The site on this domain of the gammaproteobacterial ATP-dependent DNA helicase RecQ poses a mixed chemical problem. An exposed strand edge needs backbone hydrogen-bond partners, while neighboring helices and loops present aliphatic and aromatic side chains to be covered. A 63-residue minibinder has to do both with one small fold. All structures and binding outcomes here are computed, not measured at the bench.

Target sequence: MIADMGEKFAIAPENVITTGFYRSNLELLVAPAKKDRQQQLITWLKPQMQPGSEAPTIIYVTLQQTAEQVARTLAAQGINAQAYHAGLDAQRRDEIQRQFMGGESPCIVATIAFGMGIDKGDIRNVVHYDLPKSIENYSQEIGRAGRDGQPSTCPTMAGQDGLRVLENFVYGDTPRVRRYRSLARRDRSGR

Starting binder, the first lead: MMRVRIEDKKLIVNGKKVFDVDERFQQPFPAAEGYILWFRKDGDKLTTYLIDEDGNVLKTKTN

This is the structural model for those sequences.
Amino acid sequence: MIADMGEKFAIAPENVITTGFYRSNLELLVAPAKKDRQQQLITWLKPQMQPGSEAPTIIYVTLQQTAEQVARTLAAQGINAQAYHAGLDAQRRDEIQRQFMGGESPCIVATIAFGMGIDKGDIRNVVHYDLPKSIENYSQEIGRAGRDGQPSTCPTMAGQDGLRVLENFVYGDTPRVRRYRSLARRDRSGR
Amino acid sequence: MMRVRIEDKKLIVNGKKVFDVDERFQQPFPAAEGYILWFRKDGDKLTTYLIDEDGNVLKTKTN
């Protein structure tokens, strides 16, 4: 579960999604995770959630508790957001999905593969609040954005786990060592 | 904030074309600002690239 993300990505040919096509309308964003990640999310998302023009958004998180907390925090800011996870009964999950498809609830905070079989073309944002479990999951999840061909964004909030993934790639043949400085080798004197 | 997209068979980072791509390249994974993990599949061989935002290949691994 928490395992070293780089070693757990199962980066073997059969595990990499080979679509043969990329979606040119998607923009992938990486934002360094700040201490208050929920406020960071609110600041980015709220301008897109103005009444009458809410941008349909899926936010992927790892834990059910995180999904509930993030959804509550967004709701306190006037964003009609709902948590979606396996801890909800099936009737509730179906209701949440229907409300998202119909536009009544523009924002879902999900721990699981939300929207399998969903045919909603106007999803504007797919946010990874936590890193995906694998490259394959990442591709499937961002692939839900912008199926109508309109510009759409896929931000990832990069914390220390993103650096661990990159460090394992760089030093994957050696014992795991904290090498955050070497990967963050932007000029420390000027940046 | 790093911005990554693929347009017209080119990897674009922060508005700048930095790498040519073809159908062998898979979805990039920009897991940390300034860095992109990217995969190229050649039959059963998977080559992984660690690329910086200027398109420099910092490390290459083949399975």

## Mutant 1: positions 4 and 5

The binder changes are Val4 to Tyr and Arg5 to Asn, in its first strand. Val4 pairs its backbone with target Leu28, while Arg5 only grazes target Leu26 and Glu27. The calculation disfavors the mutant. Tyr4 keeps the pairing and hydrogen-bonds to target Tyr138, but binder Pro30 loses target Val30, so the larger ring may crowd its neighbors.

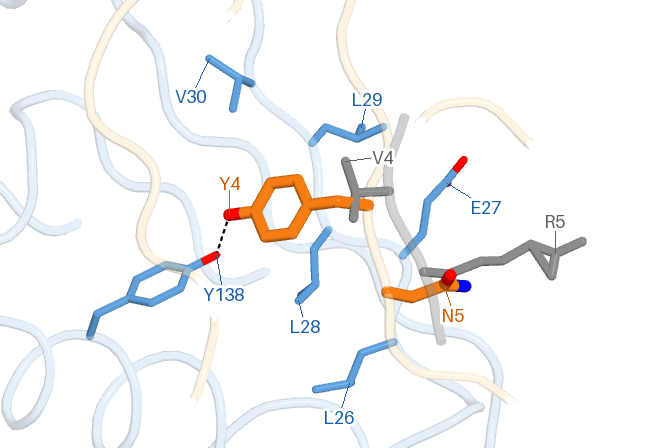
Val4 to Tyr and Arg5 to Asn near target Leu28 and Tyr138, with old side chains gray, new ones orange and target residues blue. These views use one predicted model apiece and draw its polar contacts as dashes; a bond that most other predictions lack is treated as absent in the text.

## Mutant 2: positions 41 and 50

Lys41 to Leu accompanies Leu50 to Tyr. The lysine hydrogen-bonds to the backbone of target Pro13, and Leu50 rests against target Leu166 and Phe169. This pair is disfavored. Tyr50 hydrogen-bonds to target Glu167 in a shifted pose, which probably fails to repay the lost Pro13 bond and its own departure from Phe169.

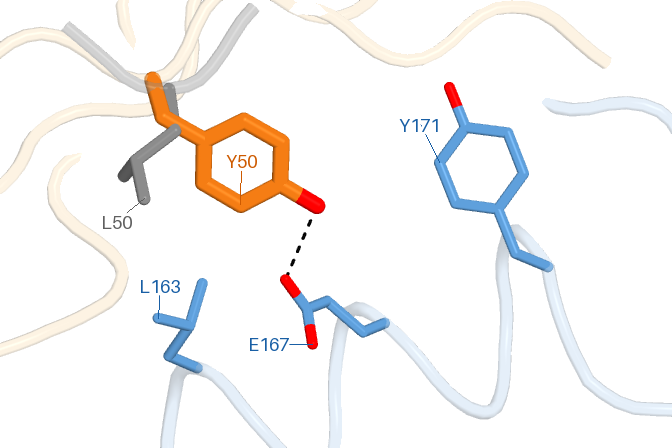
Leu50 to Tyr near target Leu163 and Glu167, with the old binder overlaid on the new pose.

## Mutant 3: positions 1 and 31

Two loop residues change, Met1 to Phe and Ala31 to Pro. Met1 touches target Leu29, and the alanine just reaches target Gly162. Favored by the calculation, this mutant becomes the current lead. Phe1 spreads over target Leu29 through Pro32, Trp44 and Met157, while Pro31 meets target Gly162, Val165 and Leu166. Added nonpolar burial or a stiffer loop could explain the gain.

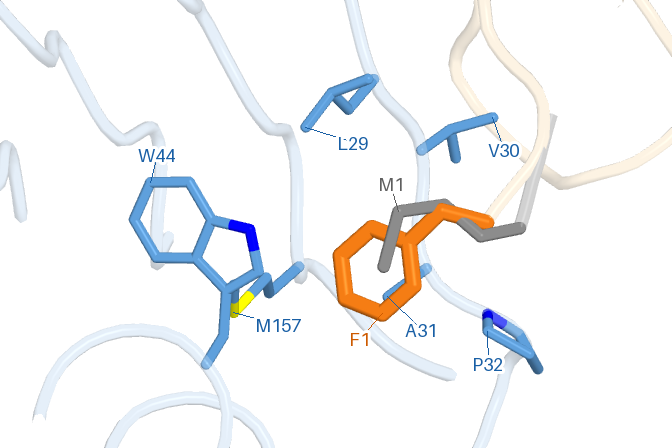
Met1 to Phe beside target Leu29, Trp44 and Met157.

## Mutant 4: positions 3 and 39

Arg3 to Met comes with Phe39 to Ile. Arg3 forms a salt bridge with target Glu27, and Phe39 leans on target Ile135. The result is strongly disfavored. The pose shifts, Met3 touches Glu27 without pairing its charge, and Ile39 hardly reaches Ile135. Either loss could be responsible.

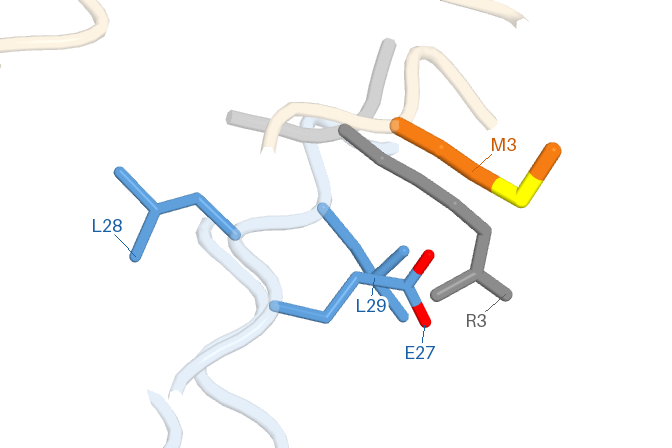
Arg3 to Met beside target Glu27 and Leu29.

## Mutant 5: positions 25 and 61

The changes are Phe25 to Leu and Lys61 to Glu. Phe25 skims target Phe21, while Lys61 lies against target Phe169 and hydrogen-bonds to its backbone. The calculation is essentially indifferent, and the current lead stays. Leu25 finds target Thr18 and Gly20, and Glu61 still touches Phe169 without the bond, which suggests that the bond is dispensable or compensated.

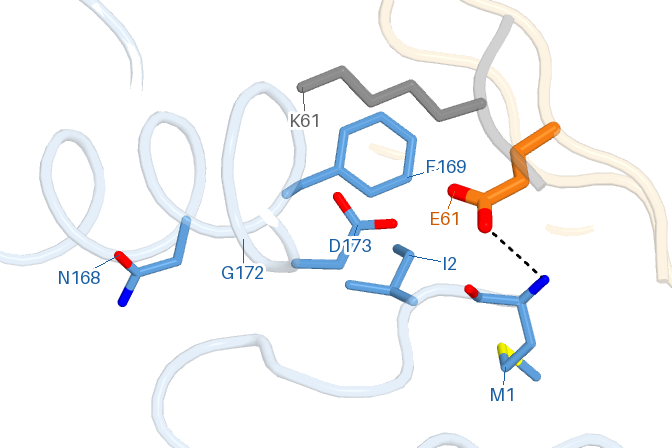
Lys61 to Glu near target Phe169 and Asp173.

## Mutant 6: positions 27 and 30

Gln27 to Trp is paired with Pro30 to Thr. Gln27 sits among target Tyr22, Ile135, Tyr138 and Ile142, and Pro30 covers target Leu28 and Val30. The calculation strongly disfavors them. The binder cannot be placed reliably, so new contacts are unknown. An oversized indole or a loosened loop is a plausible cause.

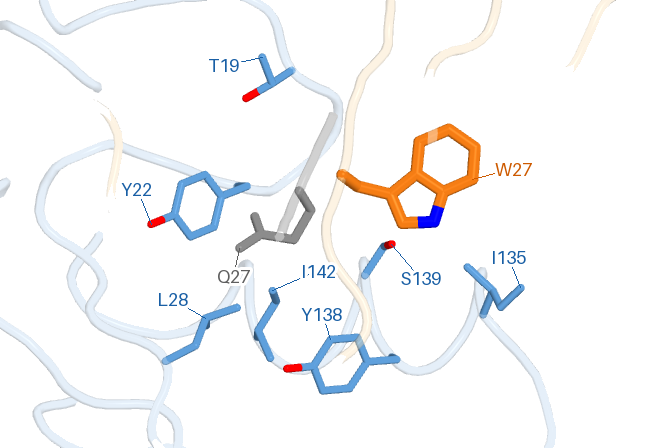
Gln27 to Trp among target Tyr22, Ile135, Tyr138 and Ile142.

## Mutant 7: positions 3 and 35

Arg3 to Gln alters the partner of target Glu27, and Tyr35 to Trp alters a contact with target Leu166. The combination is disfavored. Trp35 extends to target Leu183 and Arg186, but neutral Gln3 cannot form the salt bridge. The missing charge would fit mutant 4 too, although neither mutant isolates it.

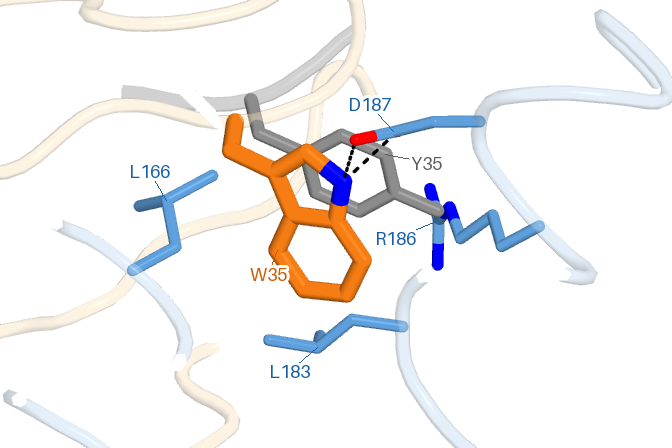
Tyr35 to Trp near target Leu166, Leu183 and Arg186.

## Mutant 8: positions 48 and 59

Here the changes are Thr48 to Leu and Lys59 to Ile. Both original residues touch target Phe169, and Lys59 also contacts target Val170 and bonds to its backbone. This mutant is heavily disfavored. No trustworthy arrangement emerges to explain why, though the branched nonpolar replacements may fit poorly around Phe169.

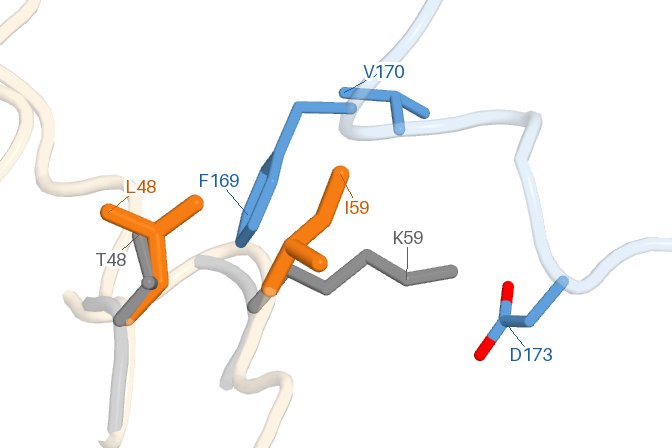
Thr48 to Leu and Lys59 to Ile, overlaid on the earlier pose near target Phe169 and Val170.

## Mutant 9: positions 29 and 33

Phe29 to Arg joins Glu33 to Lys. Phe29 nestles among target Leu131, Pro132, Ile135 and Tyr138, and Glu33 touches target Pro32. The calculation disfavors this by a wide margin. Arg29 reaches target Phe9 and the Lys8 backbone, keeping only Ile135 of its former partners, while Lys33 makes only glancing contacts. Trading a ring for a charge in a nonpolar pocket is a likely cost.

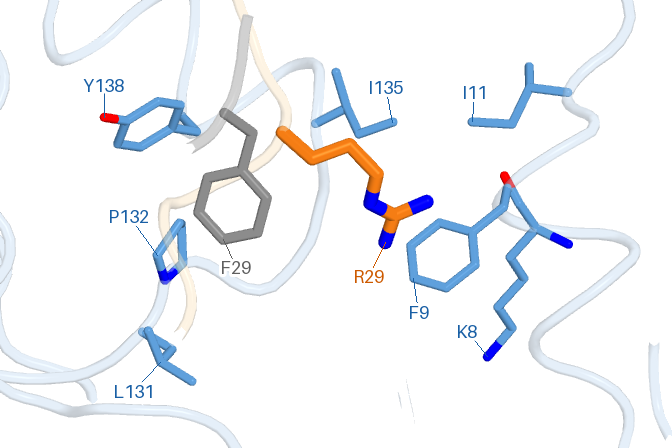
Phe29 to Arg near target Lys8, Phe9, Ile135 and Tyr138.

## Mutant 10: positions 50 and 59

Leu50 to Met and Lys59 to Asn both alter contacts with target Phe169, and the lysine also bonds to target Val170. The outcome is about even, so neither is kept. Asn59 loses that bond, while Met50 spans target Leu166, Phe169 and Val170, perhaps compensating. Lysine thus appears replaceable here, at least in this pairing.

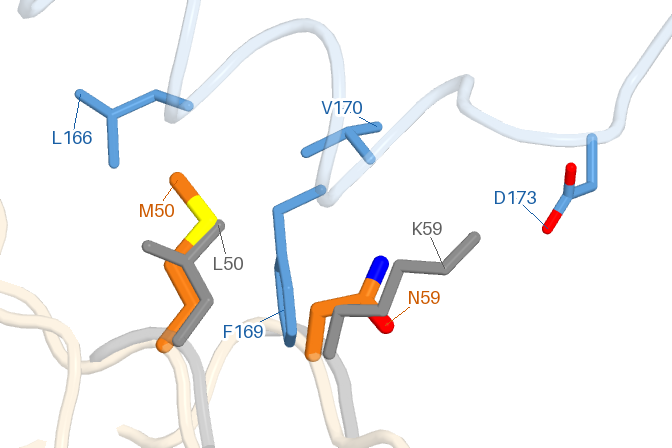
Leu50 to Met and Lys59 to Asn near target Leu166, Phe169 and Val170.

## Mutant 11: positions 6 and 22

Ile6 to Phe comes with Asp22 to Val. Ile6 contacts target Tyr22, and Asp22 brushes target Phe21. The pair is strongly disfavored. Phe6 retains Tyr22 in a shifted pose, and Val22 has no consistent target partner. These contacts do not explain so large a drop.

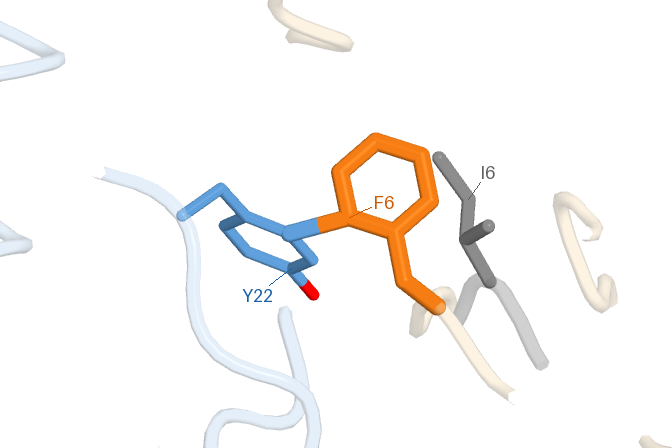
Ile6 to Phe beside target Tyr22.

## Mutant 12: positions 2 and 30

Met2 to Ile is combined with Pro30 to Tyr. Met2 meets target Val30 through both backbone pairing and packing, and Pro30 covers target Leu28 and Val30. The calculation sharply disfavors the mutant. Ile2 keeps only the backbone bond, while Tyr30 retains both partners. Lost packing may contribute, as may losing proline's rigidity, which would also fit mutant 6.

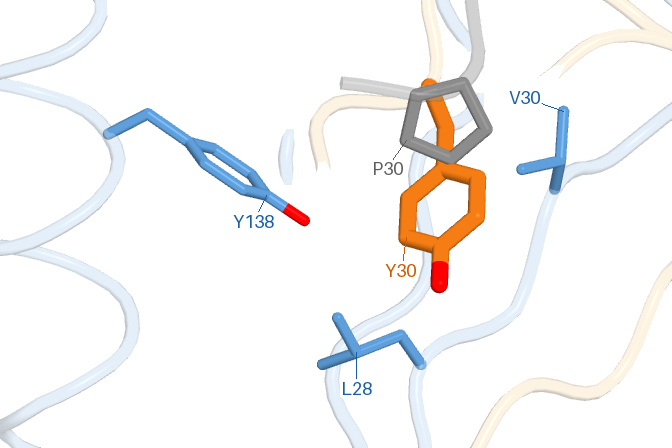
Pro30 to Tyr near target Leu28, Val30 and Tyr138.

## Mutant 13: positions 25 and 61

Phe25 to Met and Lys61 to Arg revisit the faint contact with target Phe21 and the hydrogen bond to target Phe169. Little changes in the calculation, and the current lead stands. Although the pose shifts, Arg61 preserves the bond, and Met25 makes no lasting contact. Both positions seem permissive.

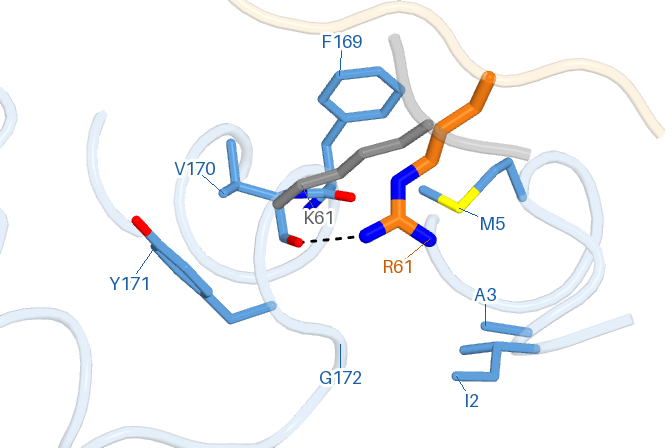
Lys61 to Arg near target Phe169 and Val170.

## Mutant 14: positions 32 and 35

Ala32 to Pro accompanies Tyr35 to Trp. Ala32 sits against target Gly162 and Leu163, and Tyr35 against target Leu166. Together they are strongly disfavored. The pose is too uncertain to read. Since Trp35 allows a defined pose in mutant 7, proline may distort the loop here, but the tryptophan could share the blame.

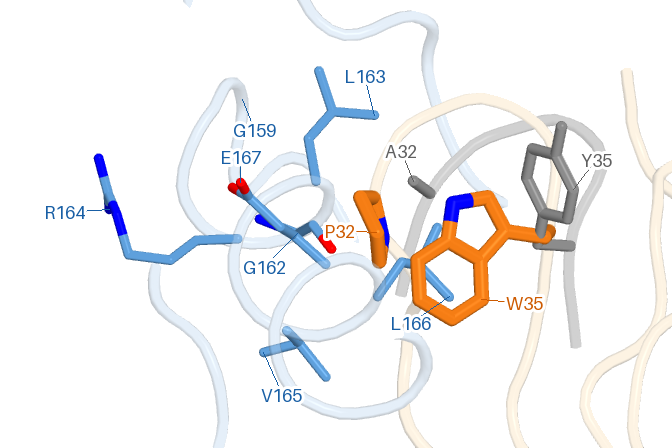
Ala32 to Pro and Tyr35 to Trp, overlaid on the earlier pose near target Gly162, Leu163 and Leu166.

## Mutant 15: positions 1 and 33

Phe1 to Met restores the starting residue, alongside Glu33 to Pro. Phe1 covers target Leu29 through Pro32, Trp44 and Met157, and Glu33 touches target Pro32. The calculation favors this mutant, making it the current lead. Met1 contacts just target Leu29 and Ala31, while Pro33 meets target Pro32 and Ala158. Binder Pro28 takes over target Tyr138 and Ile142 from binder Gln27. A more rigid loop may seat this segment better.

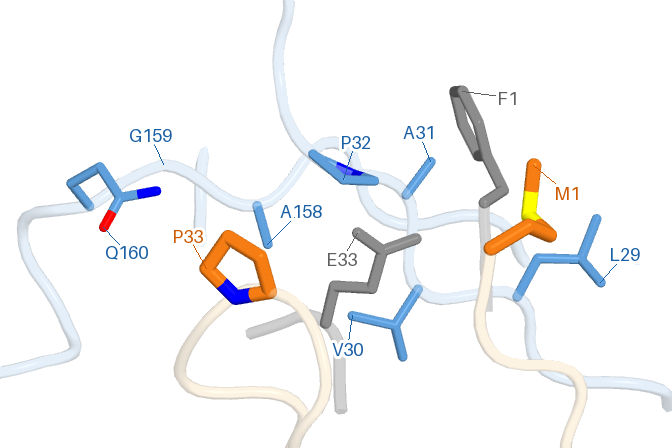
Phe1 to Met and Glu33 to Pro near target Leu29, Pro32 and Ala158, with the old binder overlaid on the new pose.

## What the target wants

The best design overall is mutant 15: MMRVRIEDKKLIVNGKKVFDVDERFQQPFPPAPGYILWFRKDGDKLTTYLIDEDGNVLKTKTN

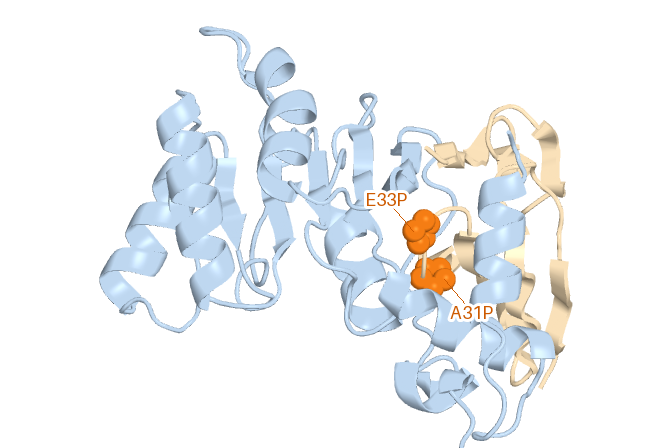
The final complex, with the target pale blue, the binder pale orange and side chains that differ from the start as orange spheres.

This design is strongly favored over the start, yet differs only by Ala31 to Pro and Glu33 to Pro. The two prolines together account for the gain in predicted binding, without any need for Phe1.

Because changes come in pairs, individual preferences remain inferences. The predictions favor pairing binder Met2 and Val4 with the target strand at Val30 and Leu28, and placing a positive charge at binder position 3 opposite target Glu27. They favor binder Gln27 and aromatic Phe29 and Phe39 around target Ile135, and a binder loop with prolines at 30, 31 and 33 and a small alanine at 32. They also support keeping binder Lys41 as a donor to target Pro13, and compact binder Thr48 against target Phe169. Binder positions 25 and 61 tolerate variation.

The predictions argue against larger aromatics at binder positions 4, 6, 27, 30, 35 and 50, a positive charge at 29, proline at 32, and making 48 and 59 nonpolar together. On this surface, they seem to favor a well-shaped loop over added bulk.